Engineer: This site on the mitomycin resistance protein mixes tryptophan rings, charged side chains and exposed backbone, so a binder must cover greasy surface without stranding polar groups away from water.

The target is: MNPDKVDRSRVSTHTDLPNIGKAGAKDLELLGIHTPEQLKSQCPFEMYARLCQQTATRHDPCVIDVFISITRFINGEAPRPWWAYTAERKQVLQDKQ

The starting minibinder, 63 residues long, is: DEEEEFLKKVEELFNEILEEIERKGINVESVRSKFAYFLRNADDEDDYLYFLESFLDFIQDLQ

Co-folded model of the target and the binder:
């Protein structure tokens, strides 16, 4: 859903989350995440690693930015576009190399 | 008419994206996977416009 349309009081399904459409919802289901509430304990980098392993595919790193956006949102942060997190994601990945 | 207006907006955004890619000399292959991901996430016209606007913003942030 477009972050500008997200209403925290109306979030019930994956597509009610910021930056999540049909493909994102399928990815979350694949990861065993069936409700938005389950995101509260999830690490976006581990989610990405698991997704790549389960699909045998190296997904675009912007998927990490999407996962950051939804985990932060469910933990109380305002909904933001996925590209607001790109700089942080790149910094974290650079520190691991 | 609403469909025609939507298609005009899509065309305008797509042309802006192409112009920005050309102006910055961006290798299309370097951004193709992002474009493909967001196409798979668009459910309706609003999502599709949001995707194109987001992608333009992303391209504009590249050096």

Analyst: Every structure and binding outcome here comes from computation, with nothing measured. The starting design is our template until a mutant outranks it. It has no reliable placement on the target, so its residues' contacts are unknown.

Engineer: What does Asn41Gln, in the binder's second helix, do?

Analyst: Predicted binding is about level, so the template stays. Gln41 does hydrogen-bond to the backbone of target Asn19, Gly21 and Gly24, resting against Gly21 and Ala23. Its extra methylene may bring the amide within reach.

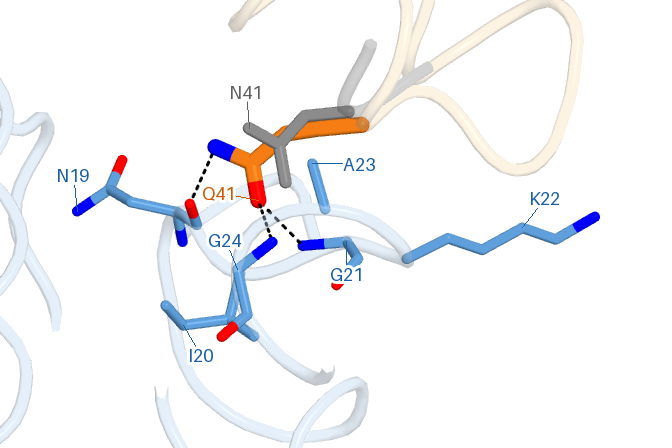
Asn41Gln is shown near target Asn19 through Gly24, with the old side chain gray, the new one orange and target residues blue. Dashes in these pictures mark polar contacts in a single prediction; only those that persist from model to model count as bonds in the text.

Engineer: And Phe38Tyr/Arg40Ile/Tyr50Trp/Asp61Glu, across the second and third helices?

Analyst: That is a predicted loss. The mutant has no dependable placement, and no single replacement can be blamed.

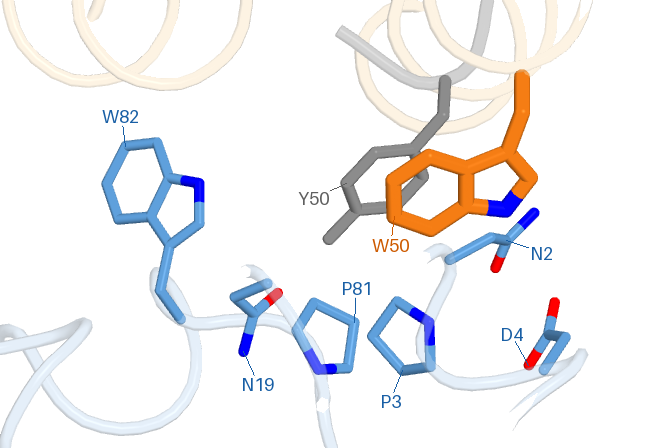
Tyr50Trp is shown with target Asn2, Pro3, Pro81 and Trp82.

Engineer: How about Tyr37Ile/Asn41His, both in the second helix?

Analyst: The pair is expected to hurt. A phenol becomes a branched hydrocarbon and an amide becomes an imidazole, but no trustworthy contacts show which matters.

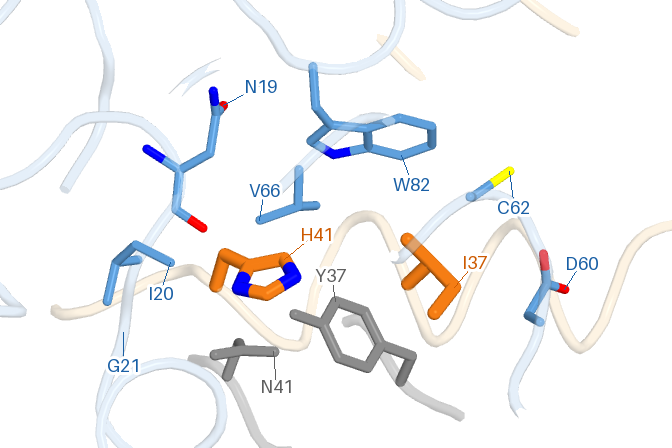
Asn41His and Tyr37Ile appear with target Asn19, Gly21, Cys62 and Trp82.

Engineer: Phe38Leu/Tyr50His/Ser54Ile/Asp61Tyr mostly alters the third helix. How does it fare?

Analyst: Predicted binding falls. Positions 54 and 61 become more hydrophobic, yet the binder's location stays uncertain, leaving the cause open.

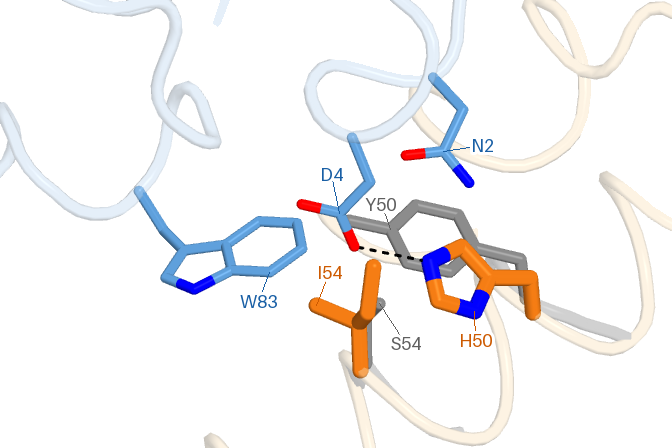
Tyr50His and Ser54Ile appear near target Asn2, Asp4 and Trp83, with the old binder laid onto the new pose.

Engineer: What about Arg40Gly/Phe58Leu, shrinking a side chain on each of those helices?

Analyst: It gives a predicted loss, with no credible docking. Glycine may loosen the second helix, though its effect cannot be separated from removing the ring at 58.

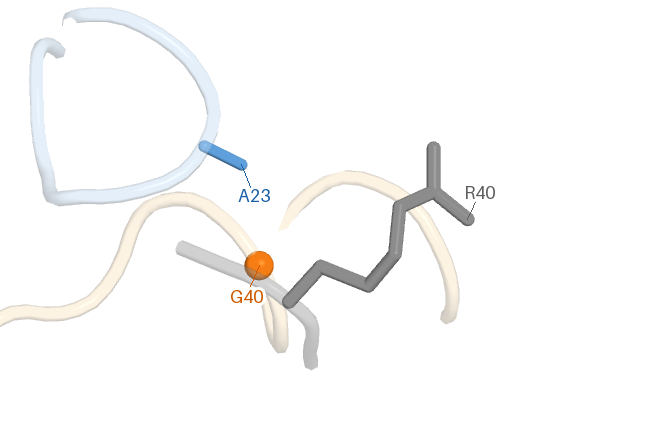
Arg40Gly is shown beside target Ala23.

Engineer: And Tyr37Leu/Asp43Trp, which reaches into the loop between those helices?

Analyst: This is expected to hurt. The loop trades a small acid for a bulky ring, but no clear interface emerges to explain the result.

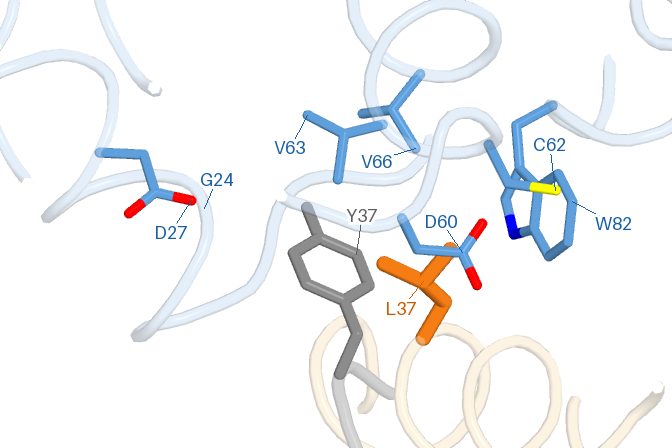
Tyr37Leu appears with target Asp27, Cys62, Val63 and Val66.

Engineer: What happens with Lys34Ile/Tyr37Ala in the second helix?

Analyst: Another predicted loss, with the pose unresolved. Isoleucine, leucine and alanine at 37 all occur in losing mutants, which suggests the tyrosine is useful, although it is never replaced alone.

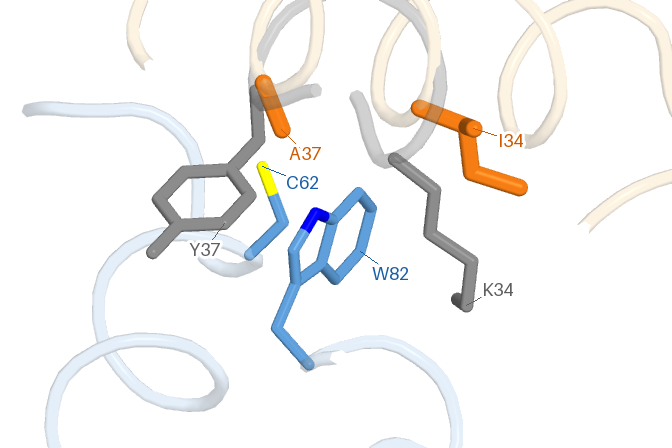
Tyr37Ala and Lys34Ile appear near target Cys62 and Trp82, with the old binder overlaid on the new pose.

Engineer: Asn41Leu/Asp46Pro removes an amide and puts proline early in the third helix. What follows?

Analyst: Binding is expected to weaken. Leucine's side chain cannot hydrogen-bond and proline constrains the backbone, but without a firm pose either explanation is conjecture.

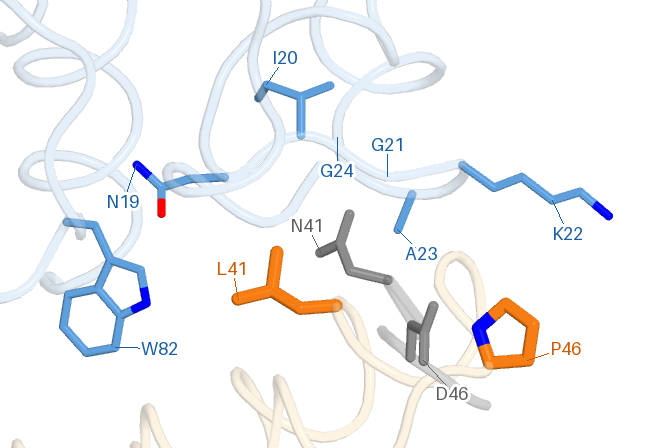
Asn41Leu and Asp46Pro are shown with target Asn19 through Gly24 and Trp82.

Engineer: What does Phe38Tyr do by itself?

Analyst: The added hydroxyl is enough for a predicted loss. The position may not tolerate a longer ring side chain, though there are no reliable contacts to check that against.

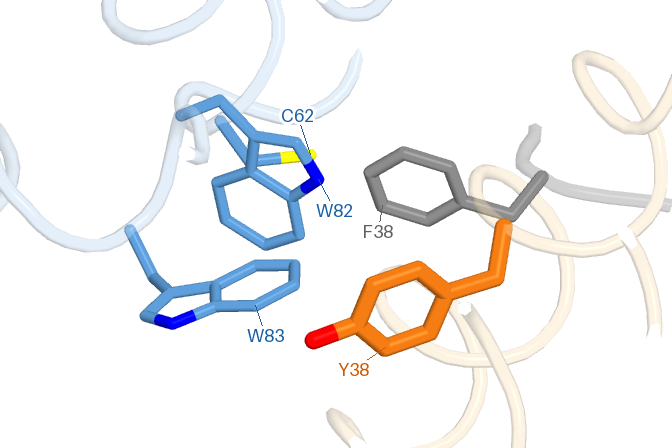
Phe38Tyr appears with target Cys62, Trp82 and Trp83.

Engineer: And Asp43Asn, removing a charge from the loop?

Analyst: The prediction is essentially unchanged, so it is not kept. Asn43 lies against target Thr15 and Gly21 and hydrogen-bonds to the Lys22 backbone. A neutral amide seems acceptable here without offering an advantage.

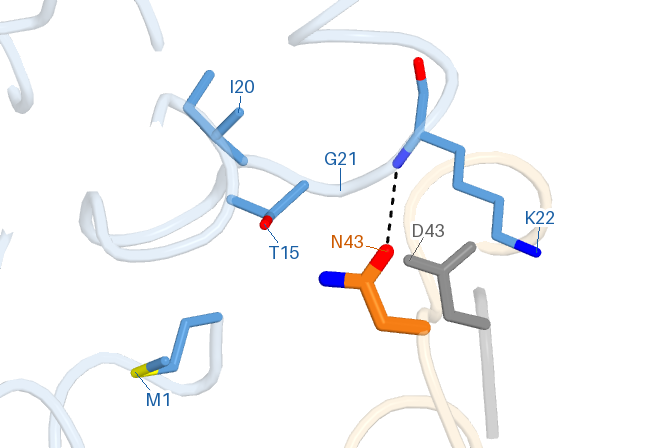
Asp43Asn is shown with target Thr15, Gly21 and Lys22.

Engineer: What about Asn41Ser/Asp43Pro, around the end of the second helix?

Analyst: Together they are expected to hurt. Serine has less reach and proline stiffens the loop, but the placement is too uncertain to support either explanation.

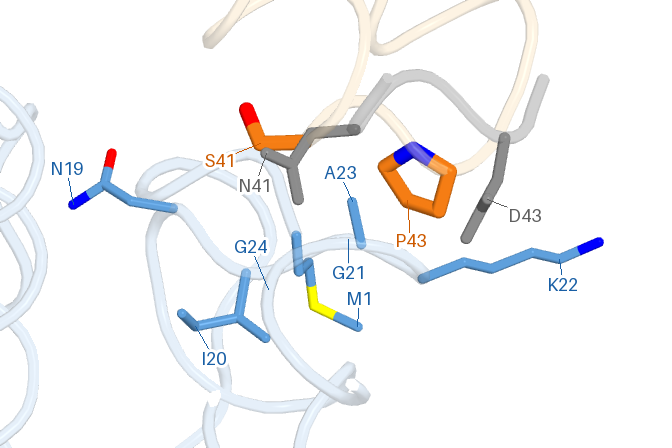
Asn41Ser and Asp43Pro appear with target Met1 and Asn19 through Gly24.

Engineer: How does Glu29Arg/Phe38His/Asn41Gln/Asp57Ala, spanning the second and third helices, compare with the start?

Analyst: It brings a predicted gain and becomes the template. Gln41 sits against target Gly21 and Ala23, hydrogen-bonding to their backbone, while Ala57 meets target Trp82 and Trp83. Arg29 and His38 make no lasting contact. Removing an acid beside the tryptophans may help, but that replacement is not isolated. Since Asn41Gln alone is neutral, the gain seems to need at least one of the others.

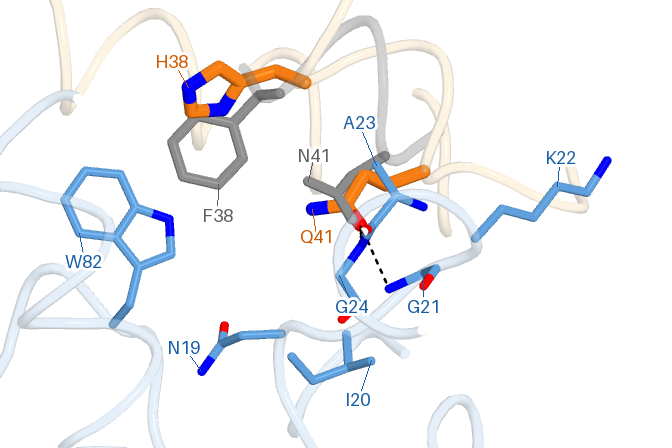
Asn41Gln and Phe38His are shown with target Gly21, Ala23 and Trp82.

Engineer: What does Gln41Ser/Tyr50Phe/Phe58Leu/Asp61Lys do to that template?

Analyst: Beforehand, Gln41 holds that backbone, and Tyr50 touches target Asn2, Pro3 and Trp83 while hydrogen-bonding to Asn19. Phe58 leans on target Asp60 and Trp82, and Asp61 forms salt bridges with target Arg89 and Lys90. The predicted loss is large, and the binder no longer has a definite pose. Lost hydrogen-bonding groups and a charge reversal facing positive residues are plausible contributors.

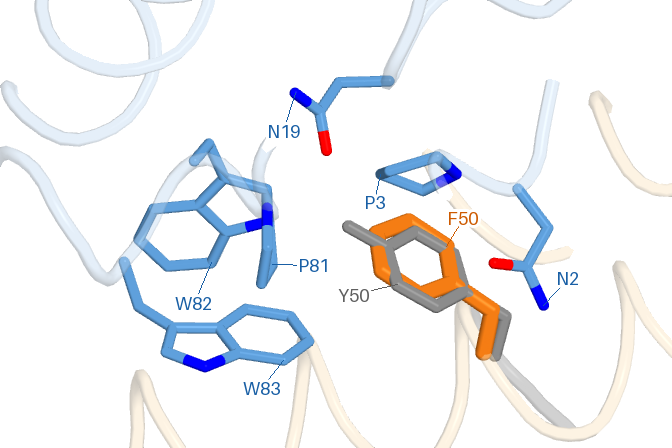
Tyr50Phe appears with target Asn2, Pro3, Asn19 and Trp83.

Engineer: Binder Ala57 touches target Trp82 and Trp83. What about Ala57Tyr?

Analyst: It is expected to help and is carried forward. Tyr57 meets the same tryptophans, probably covering more of their flat surfaces than a methyl group can. The predicted gain comes despite binder Phe58 losing contact with target Trp82.

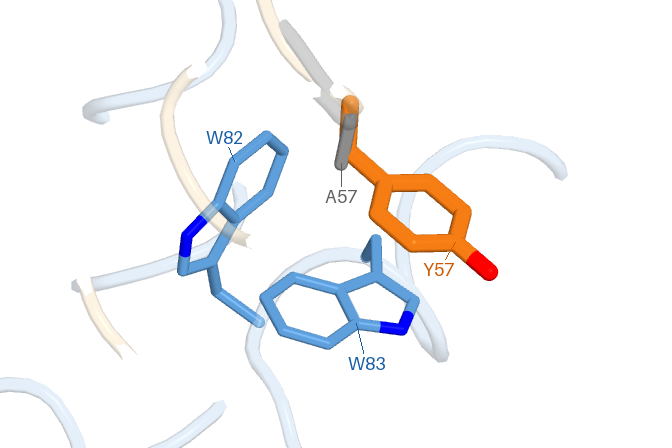
Ala57Tyr is shown beside target Trp82 and Trp83.

Engineer: Binder Lys34 lies against target Asp60 and forms a salt bridge with it. How does Lys34Gly fare?

Analyst: It is a predicted loss. Gly34 offers Asp60 only a backbone hydrogen bond. Contacts also rearrange elsewhere: binder Ser33 gains a hydrogen bond to Asp60, while binder Gln41 and Asp47 lose theirs to the backbone of target Lys22 and Asn2, respectively. The missing charge pair and a more flexible helix could both contribute.

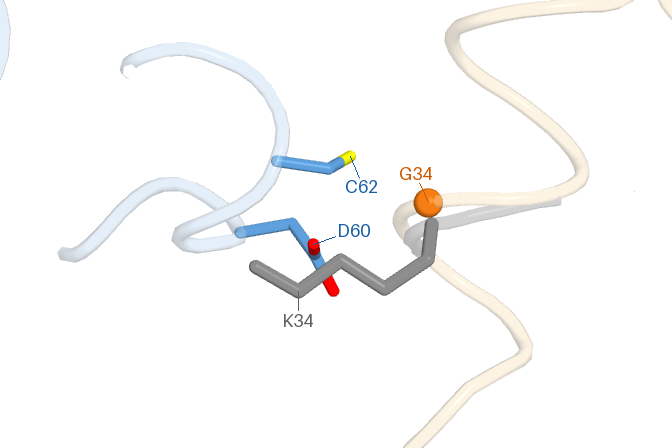
Lys34Gly appears near target Asp60 and Cys62, with the old binder superimposed on the new pose.

Engineer: And Asp61Ser, where the binder's acid pairs with target Arg89 and Lys90?

Analyst: That is expected to hurt badly. Ser61 finds no steady partner, and binder Gln41 loses hydrogen bonds to the backbone of target Lys22 and Ala23. Because this is a lone replacement, it suggests the acid anchors the third helix in this pose, something a short, neutral hydroxyl does poorly.

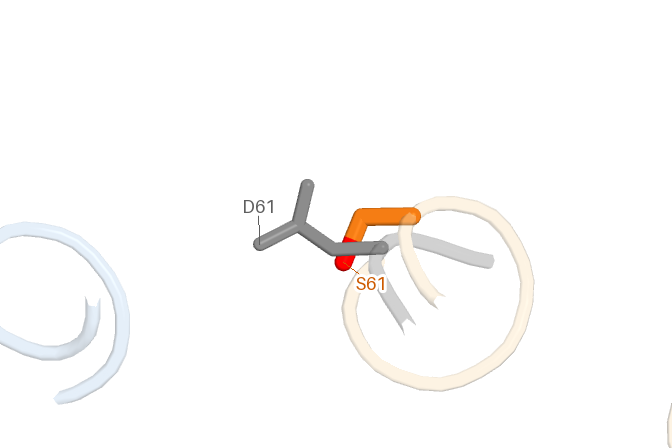
Asp61Ser is shown with the old binder laid onto the new pose and no target residue near enough to draw.

Engineer: What about Tyr50Trp/Ser54Asp, a turn apart on the third helix?

Analyst: In the template, Tyr50 contacts target Asn2, Pro3, Pro81 and Trp83 and hydrogen-bonds to Asn19, while Ser54 touches and hydrogen-bonds to target Trp82. The pair yields a predicted gain and is kept. The pose shifts: Trp50 rests on target Asn2 and Pro3, hydrogen-bonding to Asn2, and Asp54 touches and hydrogen-bonds to target Trp83. Binder Ser33 picks up target Asp60, though binder Asp44 loses its salt bridge to target Lys5.

A carboxylate is a good acceptor for an indole NH, which may favor Asp54. Neither replacement earns sole credit, and Tyr50Trp also occurs in an earlier losing mutant, so context may matter.

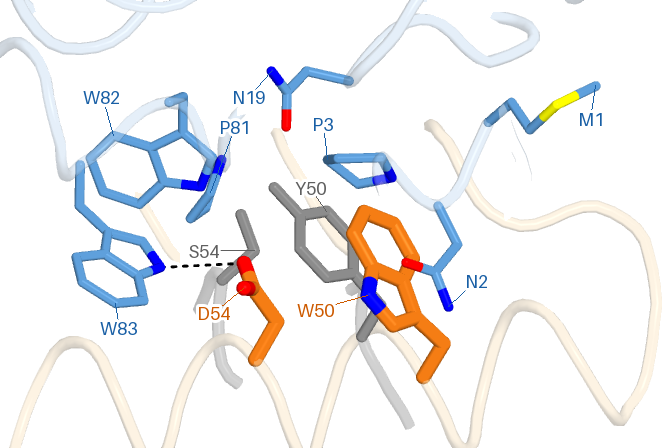
Tyr50Trp and Ser54Asp appear with target Asn2, Pro3, Trp82 and Trp83.

Engineer: In the second helix, Ser33 now touches and hydrogen-bonds to target Asp60, while binder Phe35 has no consistent target contact. What does Ser33Arg/Phe35Leu do?

Analyst: A large predicted gain makes this the template. Arg33 forms a salt bridge with target Asp60, and Leu35 still has no steady partner on the target. Binder His38 gains contact with target Cys62, and binder Asp43 with target Gly21. Gln41 moves its packing from target Gly21 and Ala23 to Asn19, losing its hydrogen bond to the Asn19 backbone. The new charge pair is a likely reason, but leucine could also adjust how the binder's helices fit together.

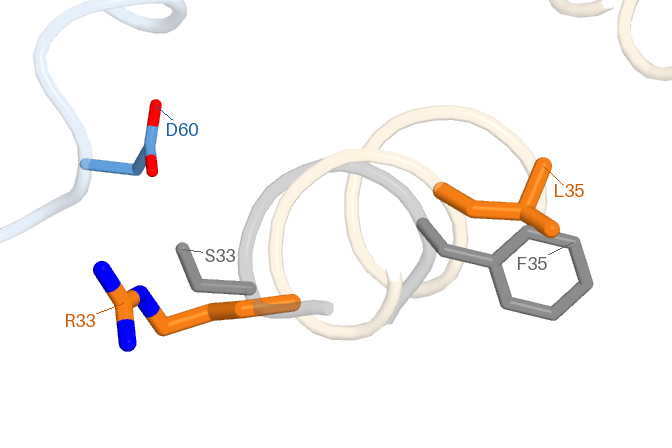
Ser33Arg and Phe35Leu are shown with target Asp60.

Engineer: Which design is best overall?

Analyst: That mutant, whose interface is confidently modelled and whose predicted binding is far better than the start's. It carries Glu29Arg/Ser33Arg/Phe35Leu/Phe38His/Asn41Gln/Tyr50Trp/Ser54Asp/Asp57Tyr.

Its sequence is: DEEEEFLKKVEELFNEILEEIERKGINVRSVRRKLAYHLRQADDEDDYLWFLEDFLYFIQDLQ

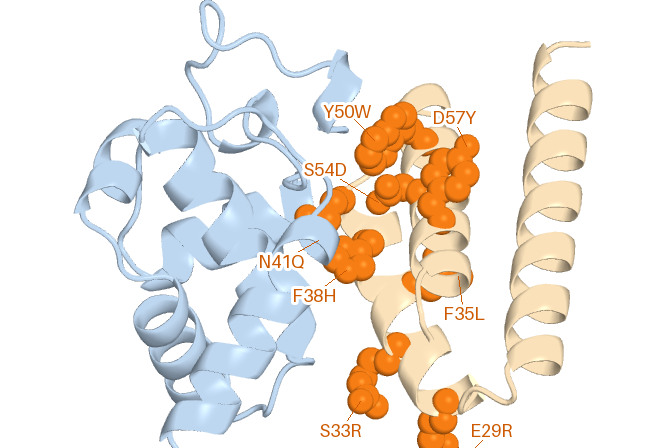
The whole final complex is shown with the target pale blue, the binder pale orange and side chains that differ from the start as orange spheres.

Engineer: So what does this target want from a binder?

Analyst: On the second helix, the predictions favor positive side chains at 33 and 34 facing target Asp60, tyrosine at 37 against target Val63, and histidine at 38 by target Cys62 and Trp82. Polar groups at 41 and 43, here glutamine and aspartate, meet the target backbone around Gly21, and acids at 44 and 47 pair with target Lys5.

On the third helix, they favor aromatics: Trp50 and Phe51 against the target's amino-terminal residues, and Phe55, Tyr57 and Phe58 over its Trp82 and Trp83 patch, with Asp54 accepting a hydrogen bond from Trp83. Aspartate is also favored at 61, although the evidence comes from an earlier pose with salt bridges, and in the final model it rests against target Trp83.

The predictions argue most directly against glycine at 34, serine at 61 and, in the starting design, tyrosine at 38. More tentatively, since those replacements come in combinations, they discourage removing the rings at 37 and 58, shortening 41 to serine or reversing the charge at 61.